The target was an OB domain-containing protein, possibly represented here by just one of its domains. Its binding site combined a patch of β-strands with neighbouring loops and the C-terminal tail, and the binder was a nanobody of 124 residues.

Target sequence: MKIREIKRGMSGISVEGKIVEKSETRRVRTRYGLRSVADVTIQDDTGSIKLSLWEEKIDSVSIGDRVKVSDAYVTEFRNELQLNIPRSGNLEITEENILEL

Starting nanobody: QVQLVESGGGLVQPGGSLRLSCVASGFTSGGYVMLQIGWFRQAPGKEREGLSLINLASGGSTSYSDSVKGRFTISRDNAKNTVYLQMNSLKPEDTAVYYCVAAFYRGGENYIYWGQGTQVTVSS

Predicted complex (target, then binder):
Amino acid sequence: MKIREIKRGMSGISVEGKIVEKSETRRVRTRYGLRSVADVTIQDDTGSIKLSLWEEKIDSVSIGDRVKVSDAYVTEFRNELQLNIPRSGNLEITEENILEL
Amino acid sequence: QVQLVESGGGLVQPGGSLRLSCVASGFTSGGYVMLQIGWFRQAPGKEREGLSLINLASGGSTSYSDSVKGRFTISRDNAKNTVYLQMNSLKPEDTAVYYCVAAFYRGGENYIYWGQGTQVTVSS
């Protein structure tokens, strides 16, 4: 689905976009202990949305990569929508080099 | 309007050094996100060849072609939107027009912009 179509409370959705921004990694306390998290901004031709990445997924992506998330769910923080990947979900990553040597 | 402006070309003796600069402007106000920036060159009668790129993901990783690795160093001044190419141990075969090039993303599309080029001549 297109990013513009994403609404509060959606789940089980598939979204594709290019990573245009990546936050610094931070450590947060969770019910499972201290965990690393970073946010990326993904963009398509309709808009942008944050995607939260945890642990090993953080370093699996770079700015400029095309990603597809499957079985994602939407949360809201400070009036901004976020995509999240549950354990049942998947993240597919395609490295896109526009310029090559 | 996105612009890339090179400077620092000129005439240098073999074994000498030059530093090229490229200033990128006009992309922030247009909503562009810079993805890559780097240097290509074209010698008379030859195909254009890539020399070095900065990929701005993950702290700006760099790559080099085998023809310049160890002699050329790319670097970036984020505060000035400027990229440099330090060229050491120059050889006559490095004589070429040197181009700054950048790839941008905006609104679902990729864009490539080229500078006008700066001449580098390595000769006695």
């Amino acid at each position: 689905m297109k990013i513009r179509e994403i609404k509060r409370g959606m789940s089980g959705i598939s979204v594709e976009g290019k990573i245009v921004e990546k936050s610094e990694t931070r450590r947060v306390r969770t019910r499972y202990g201290l965990r690393s998290v970073a946010d990326v901004t993904i963009q398509d031709d309709t808009g942008s949305i944050k995607l939260s990445l945890w642990e090993e997924k953080i370093d699996s992506v770079s700015i400029g990569d095309r990603v597809k998330v499957s079985d994602a769910y939407v949360t809201e923080f400070r009036n901004e929508l976020q995509l999240n990947i549950p354990r049942s979900g998947n993240l597919e990553i395609t490295e896109e080099n526009i310029l090559e040597l | 309007q996105v612009q890339l402006v090179e400077s620092g070309g000129g005439l240098v003796q073999p074994g000498g050094s030059l530093r090229l600069s490229c200033v990128a402007s006009g992309f922030t106000s247009g909503g562009y996100v810079m993805l890559q920036i780097g240097w290509f060159r074209q010698a008379p009668g030859k195909e254009r060849e890539g020399l070095s790129l900065i990929n701005l993901a993950s702290g700006g990783s760099t790559s080099y072609s085998d023809s310049v690795k160890g002699r050329f160093t790319i670097s970036r001044d984020n505060a000035k939107n400027t990229v440099y190419l330090q060229m050491n141990s120059l050889k006559p075969e490095d004589t070429a027009v040197y181009y700054c090039v950048a790839a941008f993303y905006r609104g679902g599309e990729n864009y490539i912009y080229w500078g006008q080029g700066t001449q580098v001549t390595v000769s006695s």

Residues are numbered sequentially along each chain, not by an antibody scheme. All structures and outcomes were computed predictions, and none was confirmed by experiment.

In the starting design, which served as the first running best, the nanobody's Q36, L53, V101, A103, N110 and I112 gathered around the target's tail, chiefly I98 and L99. Binder residues V33, Y105 and G107 met the strand surface formed by K18, V20 and Q43, while A57 rested against the target's S62 and I63.

## Candidate 1: Q36→F and A102→M

By the model's reckoning, the variant with Q36→F and A102→M was a far weaker binder than the running best. In CDR1, Q36 had hydrogen-bonded to the backbone of target I98 and L99, whereas A102 in CDR3 only grazed L99. The variant could not be placed reliably. Phenylalanine's side chain cannot make those bonds, a plausible cause, although the larger methionine may have contributed.

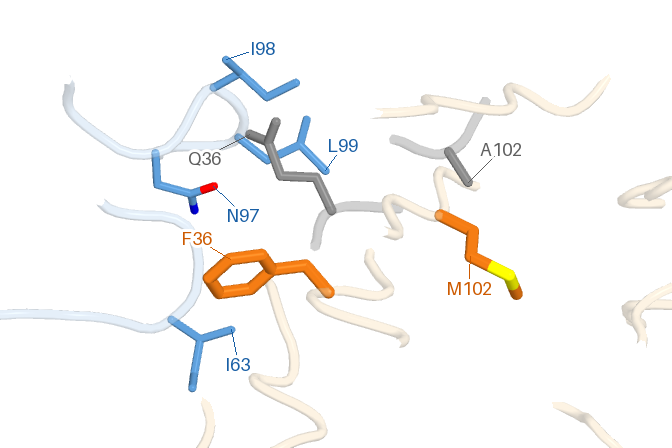
Q36→F and A102→M near target I63, N97, I98 and L99, with old side chains in gray, new ones in orange and target residues in blue. These views use one predicted model apiece and draw its polar contacts as dashes; the text counts only contacts that most of the models share.

## Candidate 2: Q36→K and I112→W

With Q36→K and I112→W, the binder's predicted hold on the target loosened. Both original residues had engaged target I98 and L99, and no dependable arrangement emerged without them. Lysine lacks glutamine's ability to both donate and accept hydrogen bonds, and tryptophan may have been too bulky for the space that I112 filled.

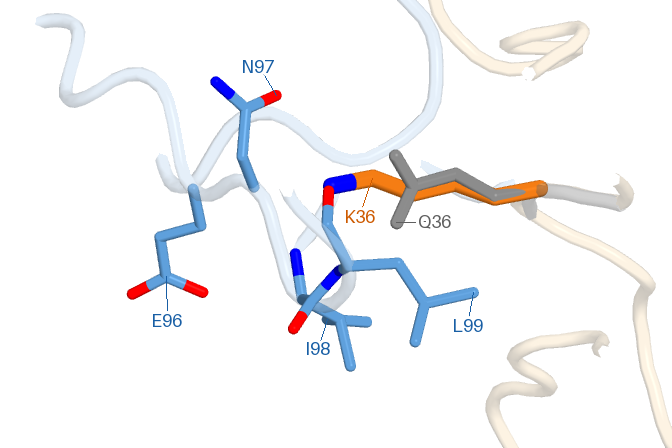
Q36→K, overlaid on the earlier pose, beside target E96 to L99.

## Candidate 3: G107→T and G108→K

Between the running best and the variant with G107→T and G108→K, the better predicted binder was the running best. The backbone of G107 had hydrogen-bonded to target Q43, and G108 had brushed Q43 to D45. The new geometry was uncertain, but this stretch of CDR3 may have needed the backbone freedom of glycine.

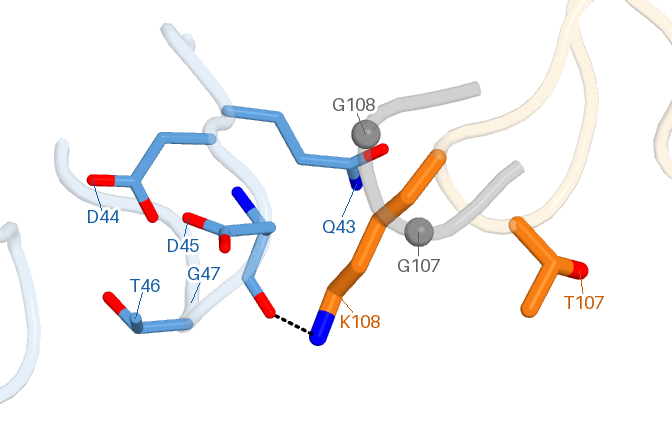
G107→T and G108→K beside target Q43 to G47.

## Candidate 4: A57→R and Y105→L

Incorporating A57→R and Y105→L was predicted to reduce affinity. A57 in CDR2 had lain against target S62 and I63, while Y105 in CDR3 covered K18, V20 and Q43 and bonded to the Q43 backbone. Without a trustworthy structure, crowding by arginine and loss of the aromatic ring both remained possible explanations.

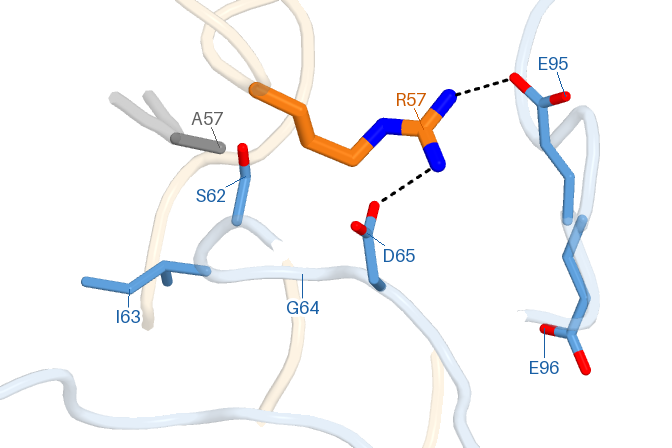
A57→R near target S62 to D65, E95 and E96.

## Candidate 5: V33→A and I112→T

The variant carrying V33→A and I112→T was modelled as a weaker binder than the running best. V33 in CDR1 had contacted target V20, and I112 in CDR3 had contacted I98 and L99. Both edits removed nonpolar surface and probably thinned the packing on the two patches, although the resulting contacts could not be determined.

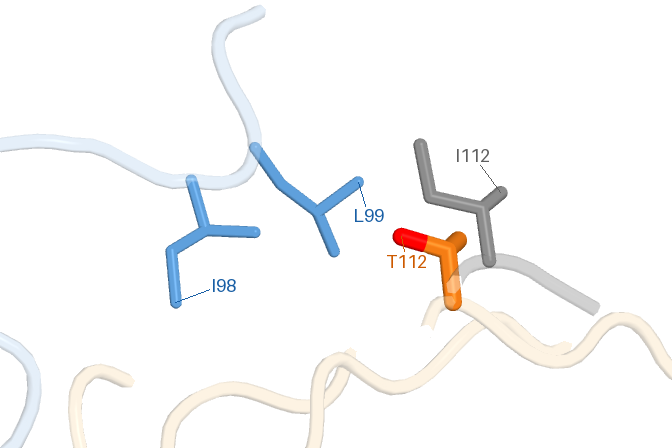
I112→T beside target I98 and L99.

## Candidate 6: A57→R and A103→N

After A57→R and A103→N, the modelled interface was plausibly less stable. The two alanines had fitted against the target, A57 at S62 and I63, and A103 at I98 and L99. No convincing complex was obtained. Arginine at 57 had now appeared in two losses, but never alone, and a polar amide beside the hydrophobic tail could equally have been responsible.

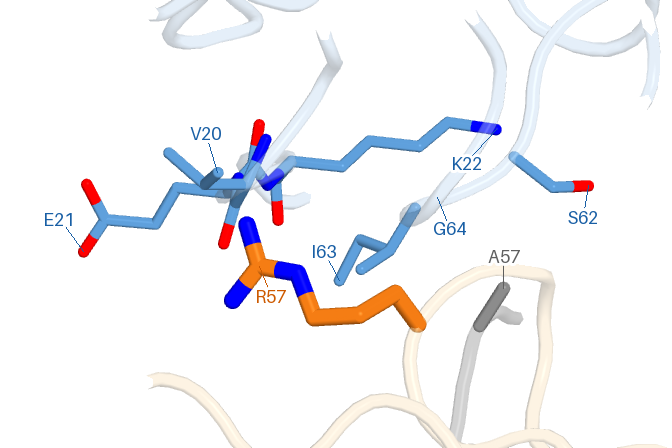
A57→R, overlaid on the earlier pose, near target V20 to K22 and S62 to G64.

## Candidate 7: A57→G and E109→G

As the model judged it, the variant with A57→G and E109→G was about as good a binder as the running best. G57 exchanged alanine's packing for a backbone-to-backbone hydrogen bond with target I63, and binder Q36 gained contact with target N97. Position 109 had no persistent partner before or after. Gains and losses apparently balanced, and the edits were not kept.

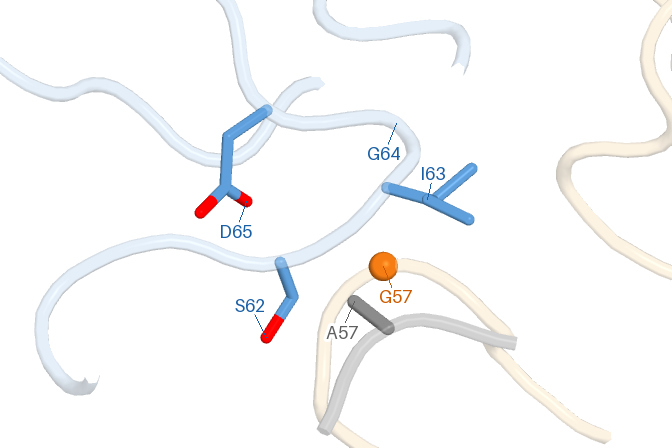
A57→G beside target S62 to D65, with the old binder overlaid on the new pose.

## Candidate 8: A102→Y and Y105→I

With A102→Y and Y105→I, the computed grip on the target slackened. A102 had scarcely reached target L99, whereas Y105 had spread across K18, V20 and Q43. The variant's placement was unresolved, but branched isoleucine may have substituted poorly for a flat ring, or tyrosine may have lacked room at 102.

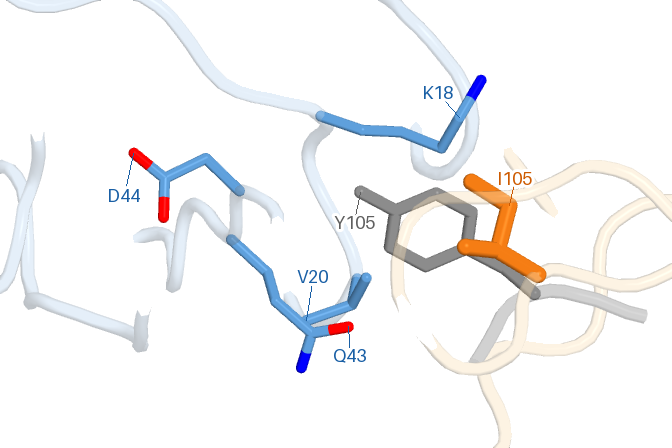
Y105→I, overlaid on the earlier pose, against target K18, V20, Q43 and D44.

## Candidate 9: A57→V and V101→T

Of the running best and the variant with A57→V and V101→T, neither was clearly the better predicted binder. V57 lay against target G64 instead of S62 and I63, and T101, similar in shape to valine, preserved the contact with target L99. Binder V33, L35 and S58 gained contacts along target I63 to D65, while Y105 lost its packing against Q43. The starting design remained the running best.

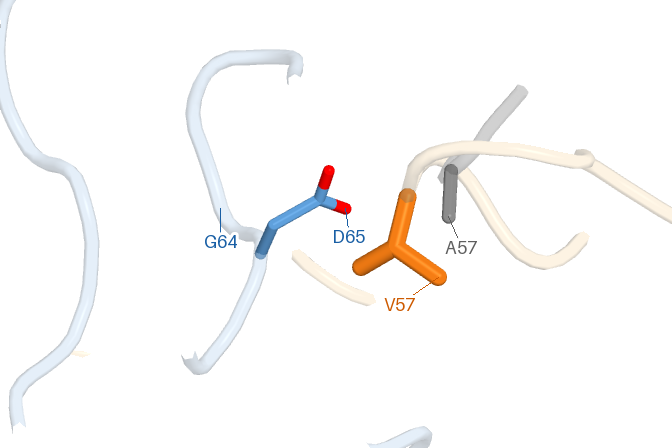
A57→V beside target G64 and D65, with the old binder overlaid on the new pose.

## Candidate 10: Y105→L and R106→Y

Introducing Y105→L and R106→Y lowered the expected affinity. Y105 had covered the target's strand patch, while R106 had only skimmed target Q43. The model found no reliable fit for the variant, which suggested that a ring one position along could not stand in for the ring at 105.

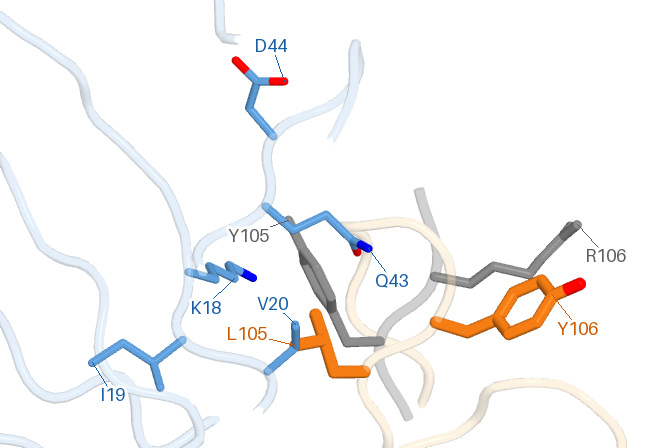
Y105→L and R106→Y near target K18 to V20, Q43 and D44.

## Candidate 11: A103→W and Y105→E

The variant bearing A103→W and Y105→E was a weaker predicted binder than the running best. Tryptophan added considerable bulk where alanine had met target I98 and L99, and glutamate put a charge where tyrosine had covered the target's nonpolar V20. Either could have been disruptive, and the structure was too uncertain to distinguish them.

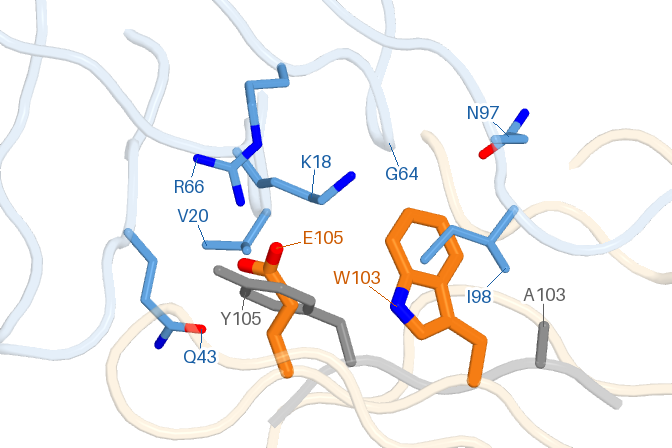
A103→W and Y105→E near target K18, V20, Q43, R66 and I98.

## Candidate 12: L53→V and G108→S

Following L53→V and G108→S, the computed interface was plausibly less stable. L53 in CDR2 had spanned target L99, E100 and L101, and G108 had lightly touched Q43 to D45. No firm binding geometry emerged. The shorter valine may have fallen short of the tail, or serine may have restricted CDR3.

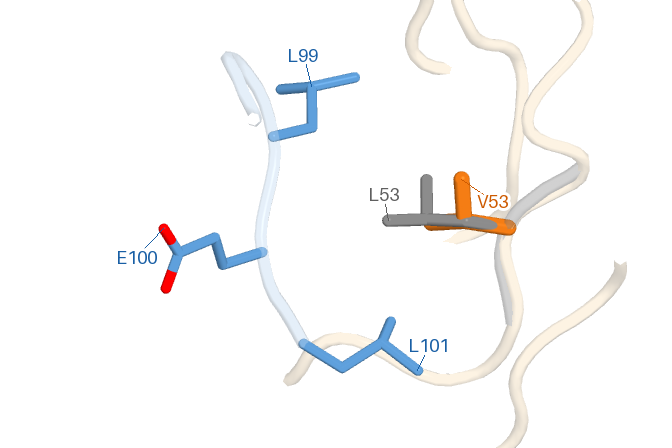
L53→V, overlaid on the earlier pose, beside target L99, E100 and L101.

## Candidate 13: N55→K and Y105→F

By the model's estimate, the variant with N55→K and Y105→F was a stronger binder than the running best. N55 in CDR2 had lacked a steady partner, but the longer, positive K55 formed a salt bridge with target E95 and hydrogen bonds to N97 and the E96 backbone. F105 lost tyrosine's hydrogen bond yet still covered target K18, V20 and Q43, and binder N110 gained a bond to K18.

The charge pairing was a likely source of the gain, with the ring apparently sufficient at 105, although neither edit was tested alone. Both were carried forward in the new running best.

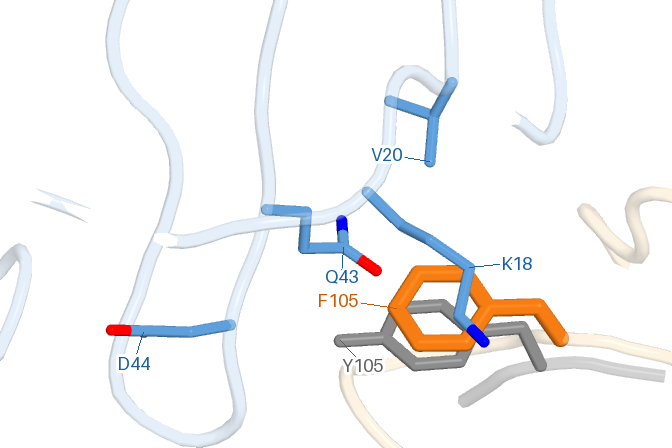
Y105→F against target K18, V20, Q43 and D44.

## Candidate 14: K55→R and N110→E

With K55→R and N110→E, the binder's modelled hold loosened. R55 retained the links to target E95 and N97 but lost the bond to the E96 backbone. E110 exchanged a hydrogen bond with target K18 for a salt bridge with R66, and also lay close to the negative E96. That repulsion and the lost bonds may have outweighed the new pairing.

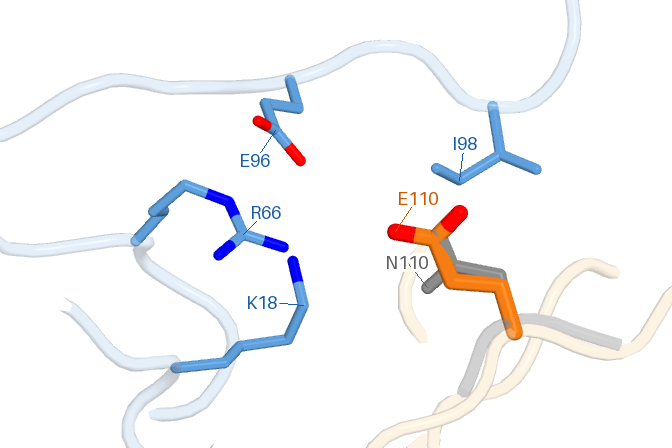
N110→E among target K18, R66, E96 and I98.

## Candidate 15: S58→R and G108→D

Set against the variant with S58→R and G108→D, the running best was the better predicted binder. S58 in CDR2 had hydrogen-bonded to target D65, and R58 formed salt bridges with both D65 and E95. However, D108 lost glycine's backbone bond to target Q43 and approached the like-charged D45, while binder V33 and F105 ceased to pack against V20 and Q43, respectively. These costs seemingly exceeded any benefit from arginine.

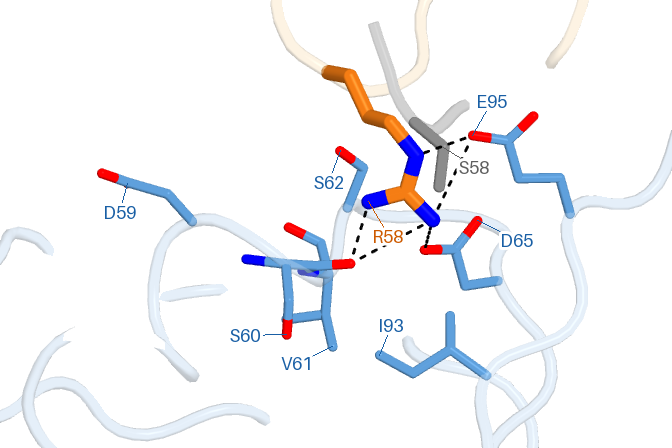
S58→R near target S60, S62, D65 and E95.

## Candidate 16: A57→W and F105→Q

Incorporating A57→W and F105→Q was predicted to reduce affinity sharply. A57 had rested on target G64 and D65 in the running best, but W57 found no lasting contact. Q105 left the strand patch and hydrogen-bonded to target E96. The whole binder shifted, separating its V33 from V20 and breaking its N110 bond to K18, consistent with excess bulk at 57, loss of the ring at 105, or both.

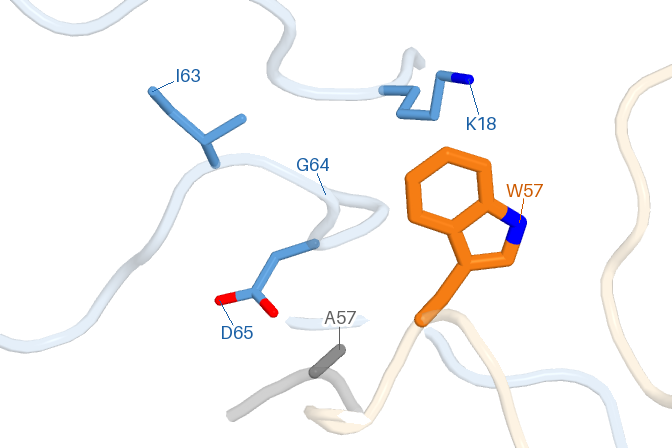
A57→W near target K18, I63, G64 and D65.

## Candidate 17: S58→Y and G108→S

The variant with S58→Y and G108→S was computed to bind more weakly than the running best. Y58 kept a hydrogen bond to target D65 and added packing against V61, S62, D65 and E95. S108, however, lost the backbone bond to target Q43, and F105 again slipped off that residue. The resemblance to candidate 15 suggested a need for glycine at 108, though both variants also enlarged position 58.

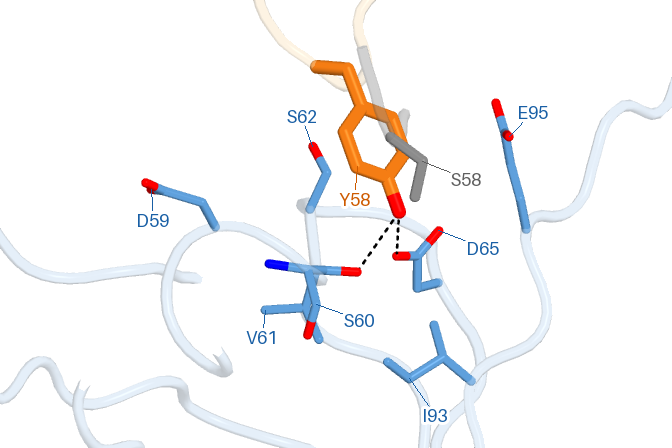
S58→Y near target S60, V61, S62, D65 and E95.

## Candidate 18: A103→S and Y111→E

After A103→S and Y111→E, the predicted interface was plausibly more stable. S103 sat against target I98 and L99 as alanine had, and position 111 made no consistent contact in either form, so the local contacts did not explain the gain. Elsewhere, binder S58 and N110 gained hydrogen bonds to target S62 and E96, respectively, while K55 lost its bond to N97. Both edits joined the running best.

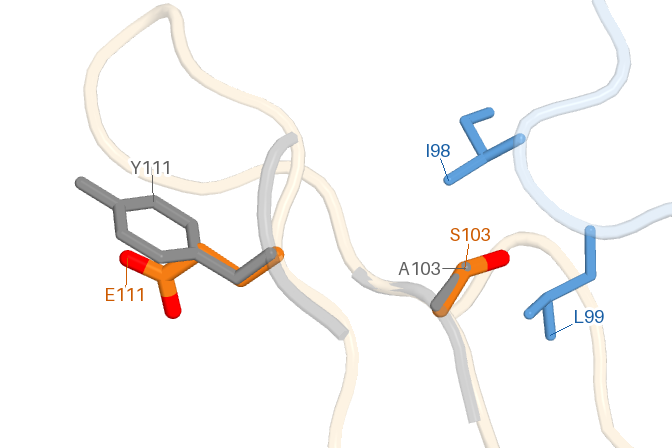
A103→S and Y111→E with target I98 and L99.

## Candidate 19: L53→W and S103→W

In the model's assessment, the variant with L53→W and S103→W was a far weaker binder than the running best. L53 and S103 had together lined the target's tail from I98 to L101. Two tryptophans probably left too little room for it, although no credible complex was available to show this, and the edits were discarded.

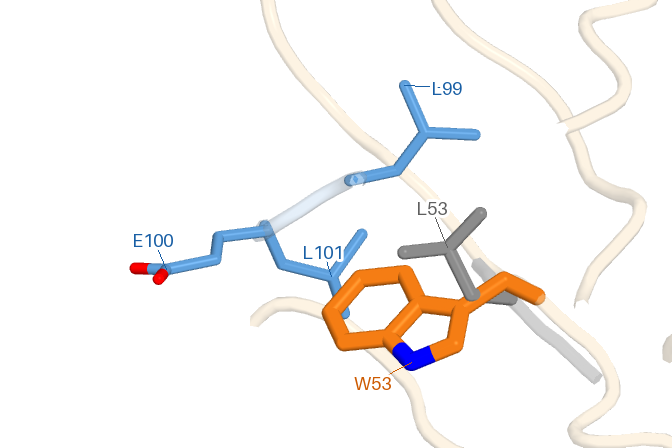
L53→W, overlaid on the earlier pose, beside target L99, E100 and L101.

## The final design and the target's preferences

The best design overall was candidate 18, which carried N55→K, A103→S, Y105→F and Y111→E. It was predicted to bind far better than the starting nanobody, and its interface was modelled with moderate confidence.

Final sequence: QVQLVESGGGLVQPGGSLRLSCVASGFTSGGYVMLQIGWFRQAPGKEREGLSLIKLASGGSTSYSDSVKGRFTISRDNAKNTVYLQMNSLKPEDTAVYYCVASFFRGGENEIYWGQGTQVTVSS

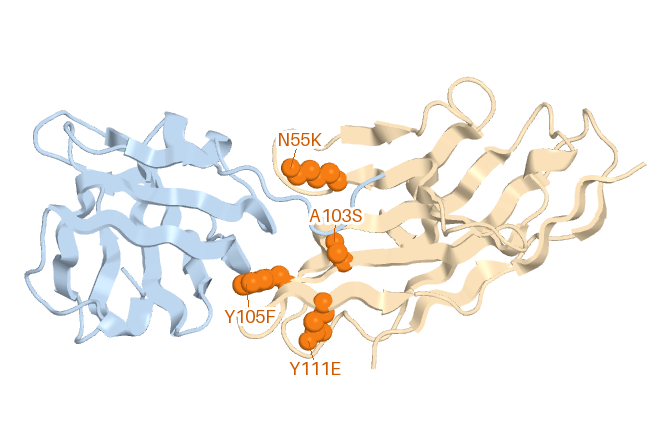
The whole final complex, with the target in pale blue, the binder in pale orange and the side chains that differ from the start as orange spheres.

At the target's tail, the predictions favored a binder with glutamine at 36 to bond to the backbone of I98 and L99, aliphatic side chains at 53 and 112, and a small residue at 103. Valine or threonine served at 101. Every variant that placed a large aromatic residue at binder position 36, 53, 102, 103 or 112 fared worse.

On the strand patch of target K18, V20 and Q43, they favored phenylalanine or tyrosine at binder position 105, supported by V33, G108 and the neutral hydrogen-bonding N110. All variants that gave up the ring at 105 or the glycine at 108 lost ground, as did those that put an acidic side chain beside target D45 or E96.

In CDR2, they favored lysine at 55 to pair with target E95, a compact residue at 57 rather than arginine or tryptophan, and serine at 58 to bond with target S62 and D65. Larger residues at 58 made additional contacts without yielding a better design. Because every candidate combined two edits, these preferences for individual positions remain inferences.